# Fitting a minibinder to a VapC toxin

Oily side chains favor burial, while charged ones need water or a partner of opposite sign. The site here, on a type II toxin-antitoxin system VapC family toxin from a Euryarchaeota archaeon, sets both kinds side by side on a mostly helical surface. A binder has to cover the first without stranding the second.

Target sequence: MSEEEAIEGGRLERIYLDTCVWCRLFDELDHERIMEEFRAIVRILDKARMGRLVIVKSEVLFYEISRMTGDERDTVERLIDEISDEMIRTTVKTKEVMEDLVSECGLNPVDALHIALAIEHDVDLFLTTDSEILNKRDCIEHYGVDVKNPVEYGAGIDGC

Starting minibinder, 63 residues: MSLLEVILKKFPGDNPKLKQKIREILRRIGEDKRPEVEEILVEALKKGDLEEAYEKLKKLAEQ

Folding the sequences together gives this model.
Amino acid sequence: MSEEEAIEGGRLERIYLDTCVWCRLFDELDHERIMEEFRAIVRILDKARMGRLVIVKSEVLFYEISRMTGDERDTVERLIDEISDEMIRTTVKTKEVMEDLVSECGLNPVDALHIALAIEHDVDLFLTTDSEILNKRDCIEHYGVDVKNPVEYGAGIDGC
Amino acid sequence: MSLLEVILKKFPGDNPKLKQKIREILRRIGEDKRPEVEEILVEALKKGDLEEAYEKLKKLAEQ
Repeated sequence: MSEEEAIEGGRLERIYLDTCVWCRLFDELDHERIMEEFRAIVRILDKARMGRLVIVKSEVLFYEISRMTGDERDTVERLIDEISDEMIRTTVKTKEVMEDLVSECGLNPVDALHIALAIEHDVDLFLTTDSEILNKRDCIEHYGVDVKNPVEYGAGIDGC
Repeated sequence: MSLLEVILKKFPGDNPKLKQKIREILRRIGEDKRPEVEEILVEALKKGDLEEAYEKLKKLAEQ
């Protein structure tokens, strides 16, 4: 079944995973919270693989990942391409939204750029483990994108 | 496949024979059972017990 057919029968949620979420997959699992986040991310990626949600990828995400060293960079790039078929790209409007997020919500420019991309492309949900972003969710959500930690999303899926 | 390799690399120690046995079993398990495979492996990470994961995956492959 094509992605177009799934949209006609019911719109799939479109999700942007922040760089820190992808990188969590390679972190040491030496704390209960990190293990819970890892498990939640695995479940989210699996749902995307099964066509039950859409994960987007972006030029900014790949730029940050390209700065990684070692075999982890190649592995995470392949994983993103296996999971996501939808690349979103910056436009001149993206800079305007980014600058607004910096001034109105106090986001640093790189975080604001990721979120501006998500907003511009009508992403439903921005997932992050960064507490600085999560602390500003009330401001960000005025722009029409929800902000959650992966664990919060996983709990919602299980809850009916 | 990349997610399964990410999960397998999380297991401590160098037990390449056991990991290879797991990879061989995974080829026999259908893609529709991938969520069950991933849950088995993640639970084994929590316990630190790759042998238990192998035994559970063998049972899953027999279904």

All structures and effects described here come from computational prediction, not measurement.

The binder meets the target with its first and third helices. The first lies against hydrophobic target residues, including Phe26, Phe38, Val42 and Leu79, while the third runs past the target's Arg39, Arg43 and Asp46. Each candidate modifies the running best, initially this starting design.

## 1. I7V, K17E, P35N and K46L

There is reason to expect that these substitutions make binding much weaker. Binder Ile7 originally touches target Val42, and binder Pro35 rests on target Asp46 and Met50, while the two lysines make little or no contact. The candidate has no reliable modelled placement, so the cause is unclear, and all four are dropped.

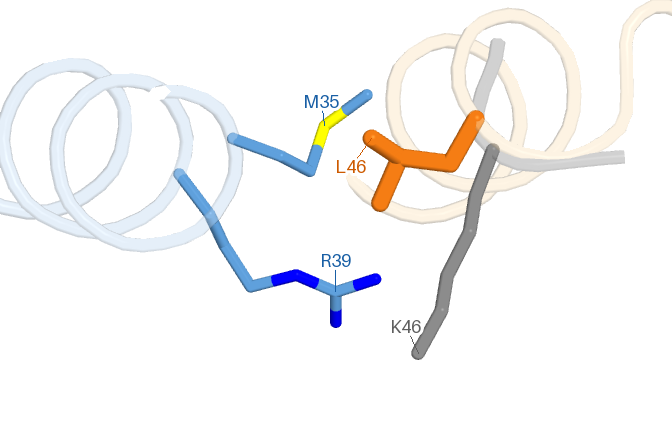
K46L overlaid on the earlier pose near target Met35 and Arg39, with the old side chain gray, the new one orange and target residues blue. Only one of the repeated predictions is pictured each time, with dashes for its possible hydrogen bonds; the discussion ignores those that don't recur across predictions.

## 2. P35D and E38R

With P35D and E38R in place, the target is predicted to be engaged better than by the running best. Binder Glu38 sits uncomfortably near target Asp46, negative against negative, whereas arginine forms a salt bridge there. Binder Asp35 gives up proline's packing and lies near Asp46 too, but pairs with target Arg52. Better charge matching is the likely benefit, and both carry forward.

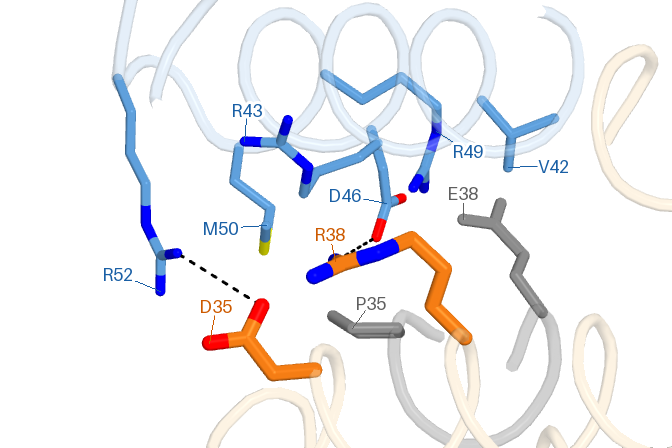
E38R and P35D among target Val42, Arg43, Asp46, Arg49, Met50 and Arg52.

## 3. S2M, R38L, V42N and K46L

The predicted affinity conferred by this set trails that of the running best. Binder Met2 reaches more of the target than serine does, though without its hydrogen bonds to target Glu82. Meanwhile, binder Leu38 and Leu46 forfeit salt bridges to target Asp46 and Glu36, and binder Asn42 still just rests on target Arg39. The lost charge pairs may outweigh the added packing, and none of the four is kept.

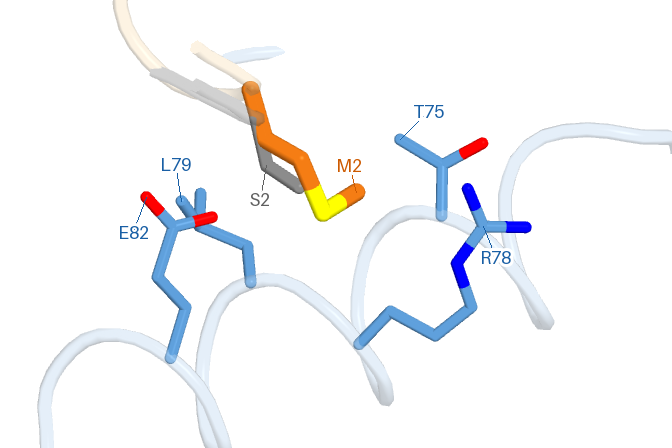
S2M beside target Thr75, Arg78, Leu79 and Glu82.

## 4. L45F

Predicted binding under L45F is severely impaired. Binder Leu45, on the third helix, nestles among target Leu29, Met35 and Phe38, and with phenylalanine no dependable complex emerges. Both side chains are hydrophobic, so shape is the probable issue: a broad, rigid ring may not fit where a branched leucine does. Leucine stays.

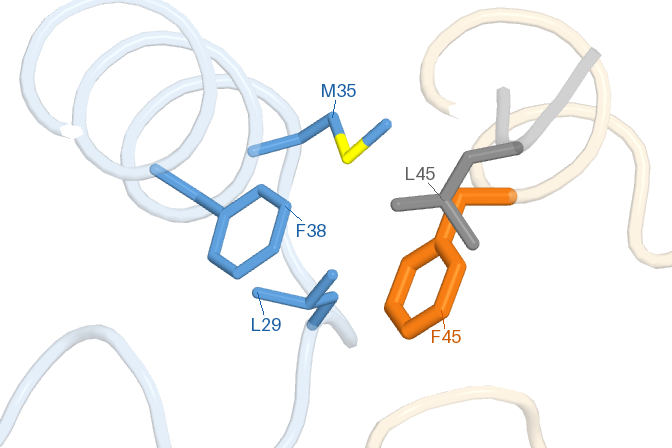
L45F with target Leu29, Met35 and Phe38.

## 5. L3I, R34H, E39S and K46R

This quartet is modelled as far weaker than the running best, with no trustworthy pose. It reshapes binder Leu3, which lies against target Val42, Leu45 and Asp46. It also replaces binder Arg34, Glu39 and Lys46, the salt-bridge partners of target Asp46, Arg39 and Glu36 respectively. Any of these could matter, and all are discarded.

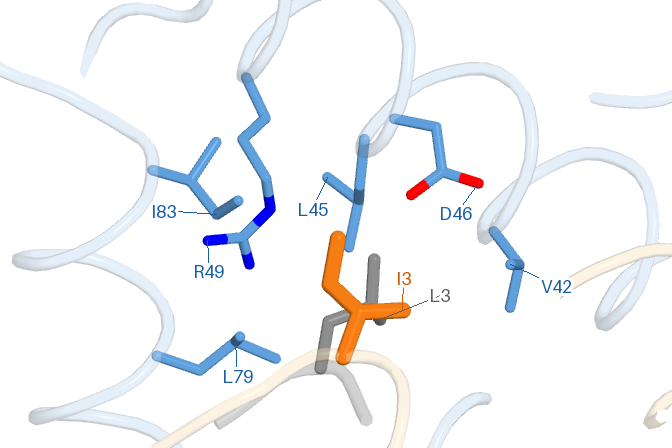
L3I amid target Val42, Leu45, Asp46, Arg49, Leu79 and Ile83.

## 6. V42M

V42M is expected to make binding stronger. On the binder's third helix, the short valine touches only target Arg39. Methionine keeps that contact and extends to target Phe38 and Val42. Covering more hydrophobic surface plausibly explains the gain, even though two polar contacts lapse elsewhere. Met42 joins the running best.

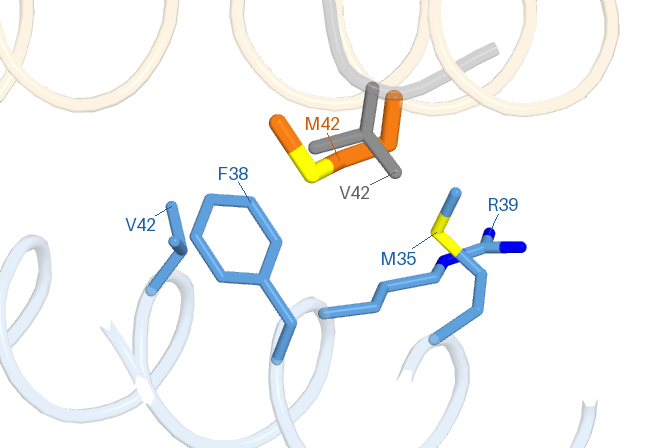
V42M near target Met35, Phe38, Arg39 and Val42.

## 7. K10L and L45M

With K10L and L45M, the target is predicted to be engaged far worse than by the running best. Binder Lys10 has two jobs: its carbon chain lies on target Leu29 and Phe38, and its amine hydrogen-bonds to the backbone of target Leu25 and Asp27. Leucine's side chain cannot make those bonds, and L45M alters the neighboring hydrophobic contact. With no convincing pose to separate their effects, both are left behind.

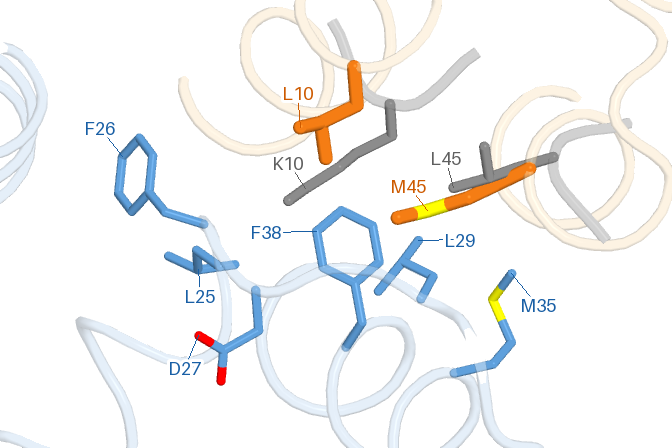
K10L and L45M overlaid on the earlier pose, with target Leu25, Phe26, Asp27, Leu29, Met35 and Phe38.

## 8. M1E, K10F, M42E and L45Y

The computed affinity of this combination falls far below that of the running best, and its placement is uncertain. The binder loses the Lys10 amine and again carries a ring at position 45. Glutamates replace the methionines touching target Thr75 and the Phe38 patch, where burying a charge would probably be costly. Nothing carries forward.

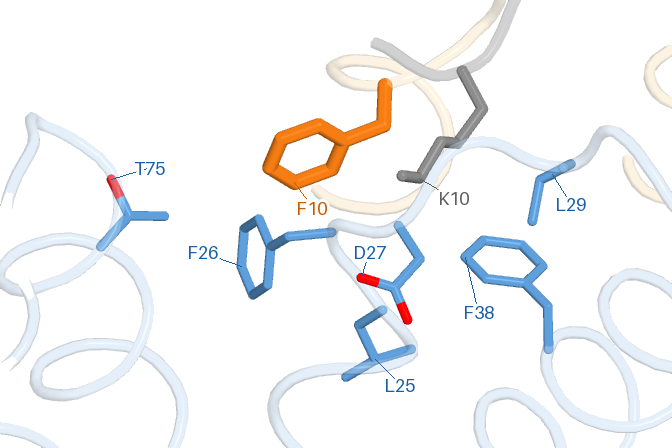
K10F overlaid on the earlier pose, with target Leu25, Phe26, Asp27, Leu29, Phe38 and Thr75.

## 9. M1N, S2M, I7V and K59E

Predicted binding under these substitutions is improved. Binder Ser2 only grazes the target in the running best, whereas Met2 spreads across target Thr75, Arg78, Leu79 and Glu82, with a backbone hydrogen bond to the last. Binder Val7 adds target Phe38 to its contact with Val42. Binder Asn1 lets go of target Thr75, and Glu59 makes no lasting contact.

First-helix packing is the likeliest explanation, and all four are kept. S2M and I7V each appeared in an earlier losing candidate, a reminder that a group's result is no verdict on each member.

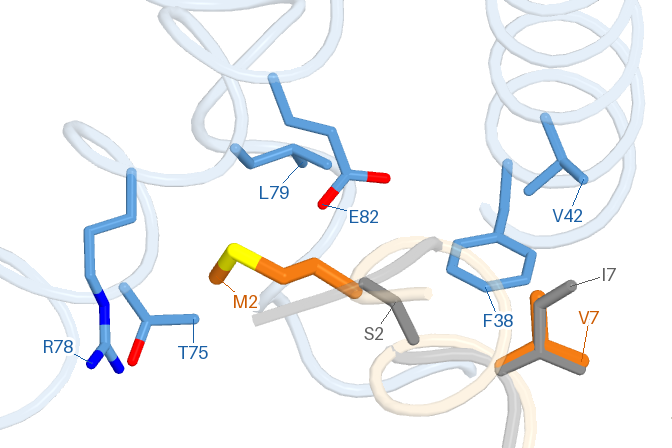
S2M and I7V with target Phe38, Val42, Thr75, Arg78, Leu79 and Glu82.

## 10. M2E, R34K, R38I and M42I

Against the running best, this candidate is predicted to be weaker. Binder Glu2 trades contact with target Thr75 for a salt bridge to target Arg78. However, neither binder Lys34 nor Ile38 retains arginine's bridge to target Asp46, and binder Ile42 misses target Phe38. Leaving Asp46 without its partners seems a likely cost, and the set is dropped.

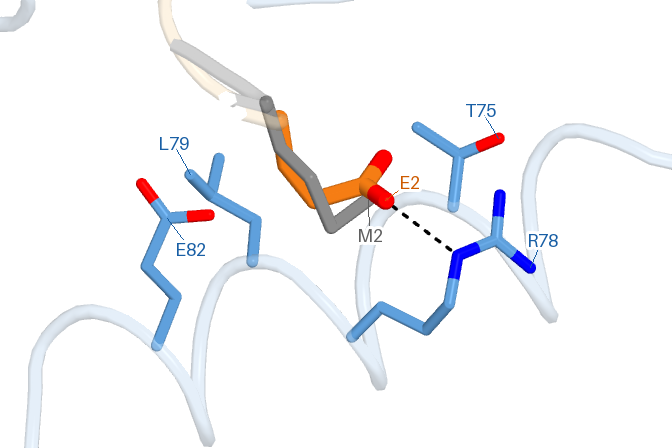
M2E beside target Thr75, Arg78, Leu79 and Glu82.

## 11. N1W, V6L, K10L and M42S

There is reason to expect much weaker binding from these four, which yield no credible pose. Binder position 1 is only marginally involved beforehand, but the other substitutions enlarge Val6, remove the Lys10 amine and shorten Met42. All three of those binder residues touch target Phe38, so the fit around that ring may suffer. None is retained.

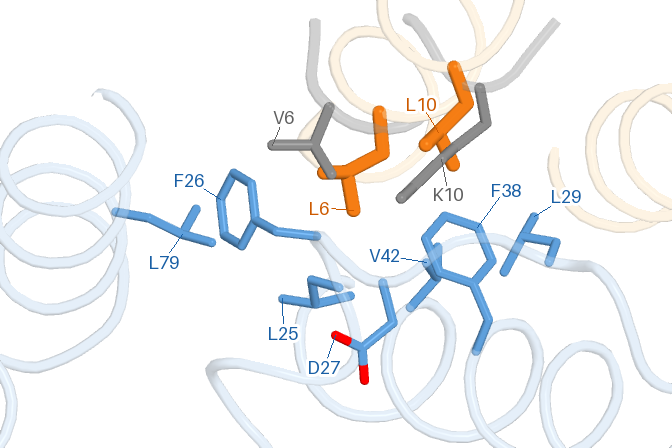
K10L and V6L overlaid on the earlier pose, with target Leu25, Phe26, Asp27, Leu29, Phe38, Val42 and Leu79.

## 12. K9R, L26I, R38L and K46L

With this set in place, modelled engagement is far worse than for the running best. Binder Arg9 merely brushes the target, and binder Ile26 has no steady contact. Binder Leu46 exchanges a salt bridge with target Glu32 for packing on target Met35. Binder Leu38 still touches target Asp46 but cannot pair with its charge, and it loses target Val42 and Arg43. The running best stands.

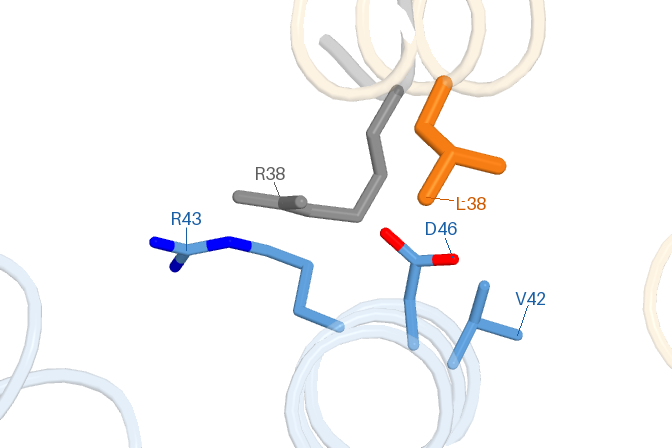
R38L with target Val42, Arg43 and Asp46.

## 13. L26I and K46L

The predicted affinity conferred by this pair roughly equals that of the running best. Binder position 26 remains uninvolved, and binder Leu46 leans on target Arg39 in place of lysine's bridge to target Glu32. The pair is not adopted, but it suggests that the previous large drop involves R38L or K9R. The contacts point toward R38L.

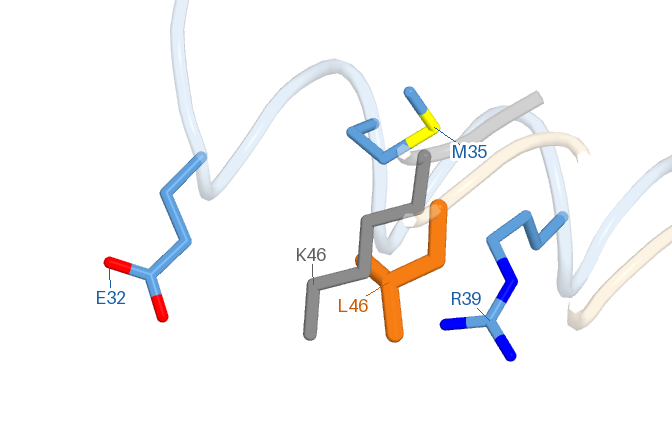
K46L near target Glu32, Met35 and Arg39.

## 14. N1R, V7Y, R38Y and L45M

Binding under these substitutions is predicted to be sharply impaired, with no well-defined complex. Besides changing its peripheral first residue, the binder puts a bulky ring where Val7 meets target Phe38 and Val42, loses Arg38's bridge to target Asp46, and replaces Leu45 again. Crowding and lost charge pairing could both contribute. All four are set aside.

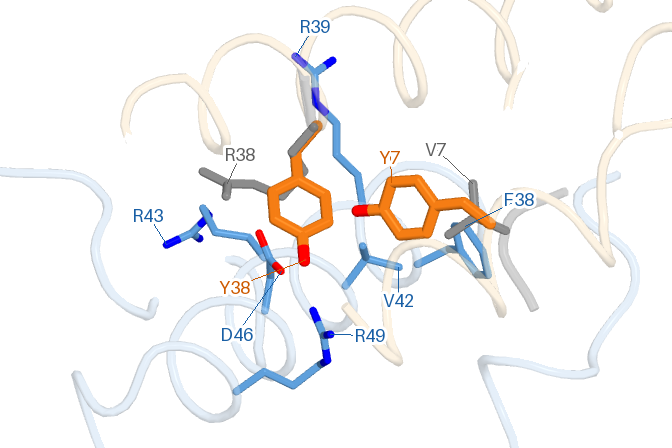
R38Y and V7Y overlaid on the earlier pose, with target Phe38, Arg39, Val42, Arg43, Asp46 and Arg49.

## 15. L26I, I29L, M42L and K46L

Compared with the running best, this candidate is predicted to be stronger. Binder Leu42 gives up target Phe38 but lies along target Arg39, Val42 and Arg43, with a backbone hydrogen bond to Arg39. Binder Leu46 covers target Met35 and Arg39 instead of pairing with Glu32.

L26I and K46L together were about neutral, which implicates M42L or I29L. Binder position 29 has no steady target contact, making M42L the more plausible contributor. All four carry forward.

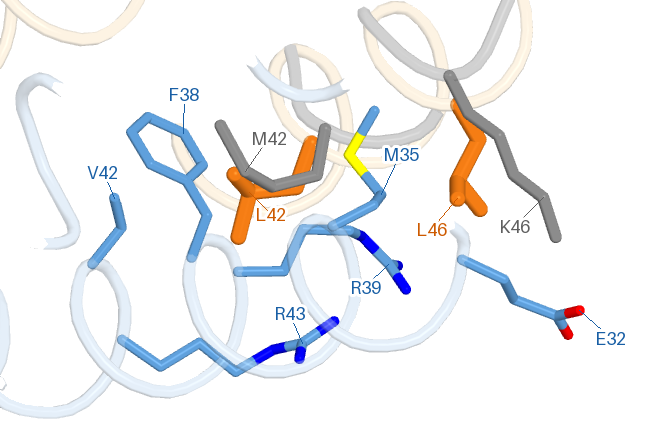
M42L and K46L with target Glu32, Met35, Phe38, Arg39, Val42 and Arg43.

## 16. V7W

V7W is expected to make binding much weaker. Tryptophan touches the same target residues as valine, Phe38 and Val42, but nearby binder Leu3 loses target Val42, Asp46 and Arg49. The large ring probably props the first helix away from the surface. Valine stays.

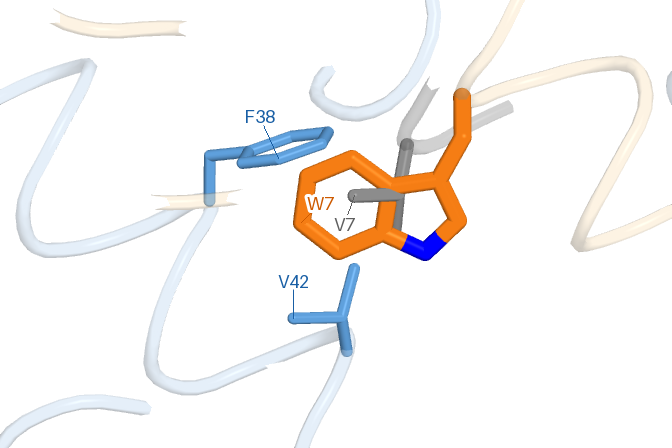
V7W against target Phe38 and Val42.

## What this target wants

The best design overall is candidate 15, predicted to bind far better than the start and modelled with a confident interface.

Final sequence: NMLLEVVLKKFPGDNPKLKQKIREIIRRLGEDKRDEVREILLEALLKGDLEEAYEKLKELAEQ

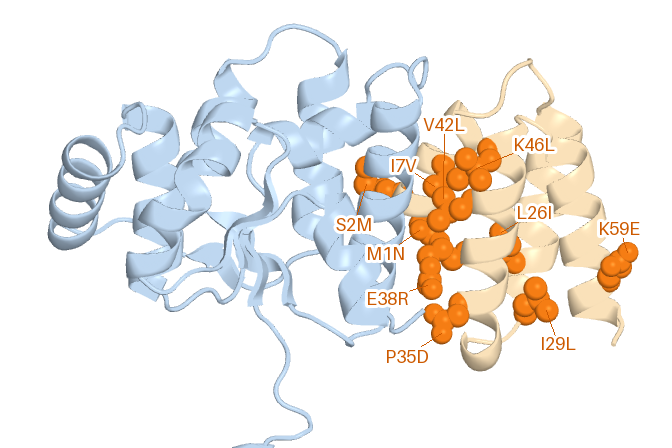
The final complex, with the target pale blue, the binder pale orange and side chains that differ from the start as orange spheres.

The predictions favor aliphatic side chains over the hydrophobic surface around target Phe38 and Val42: Leu3, Val6 and Val7 on the binder's first helix, and Leu45 on its third. Binder position 42 does better with methionine than valine, and apparently better again with leucine. Binder Met2 extends the packing to target Leu79.

Around that core, they favor matched polar groups. Binder Arg34 and Arg38 pair with target Asp46, while binder Asp35, Glu39 and Glu43 pair with target Arg52, Arg43 and Arg39 respectively. Binder Lys10 supplies an amine for the target's backbone.

The clearest things to avoid are tryptophan at binder position 7 and phenylalanine at 45, each sharply unfavorable in prediction on its own. Every candidate that replaces binder Lys10 or Arg38 also fares worse, although always alongside other substitutions, so the predictions favor keeping both.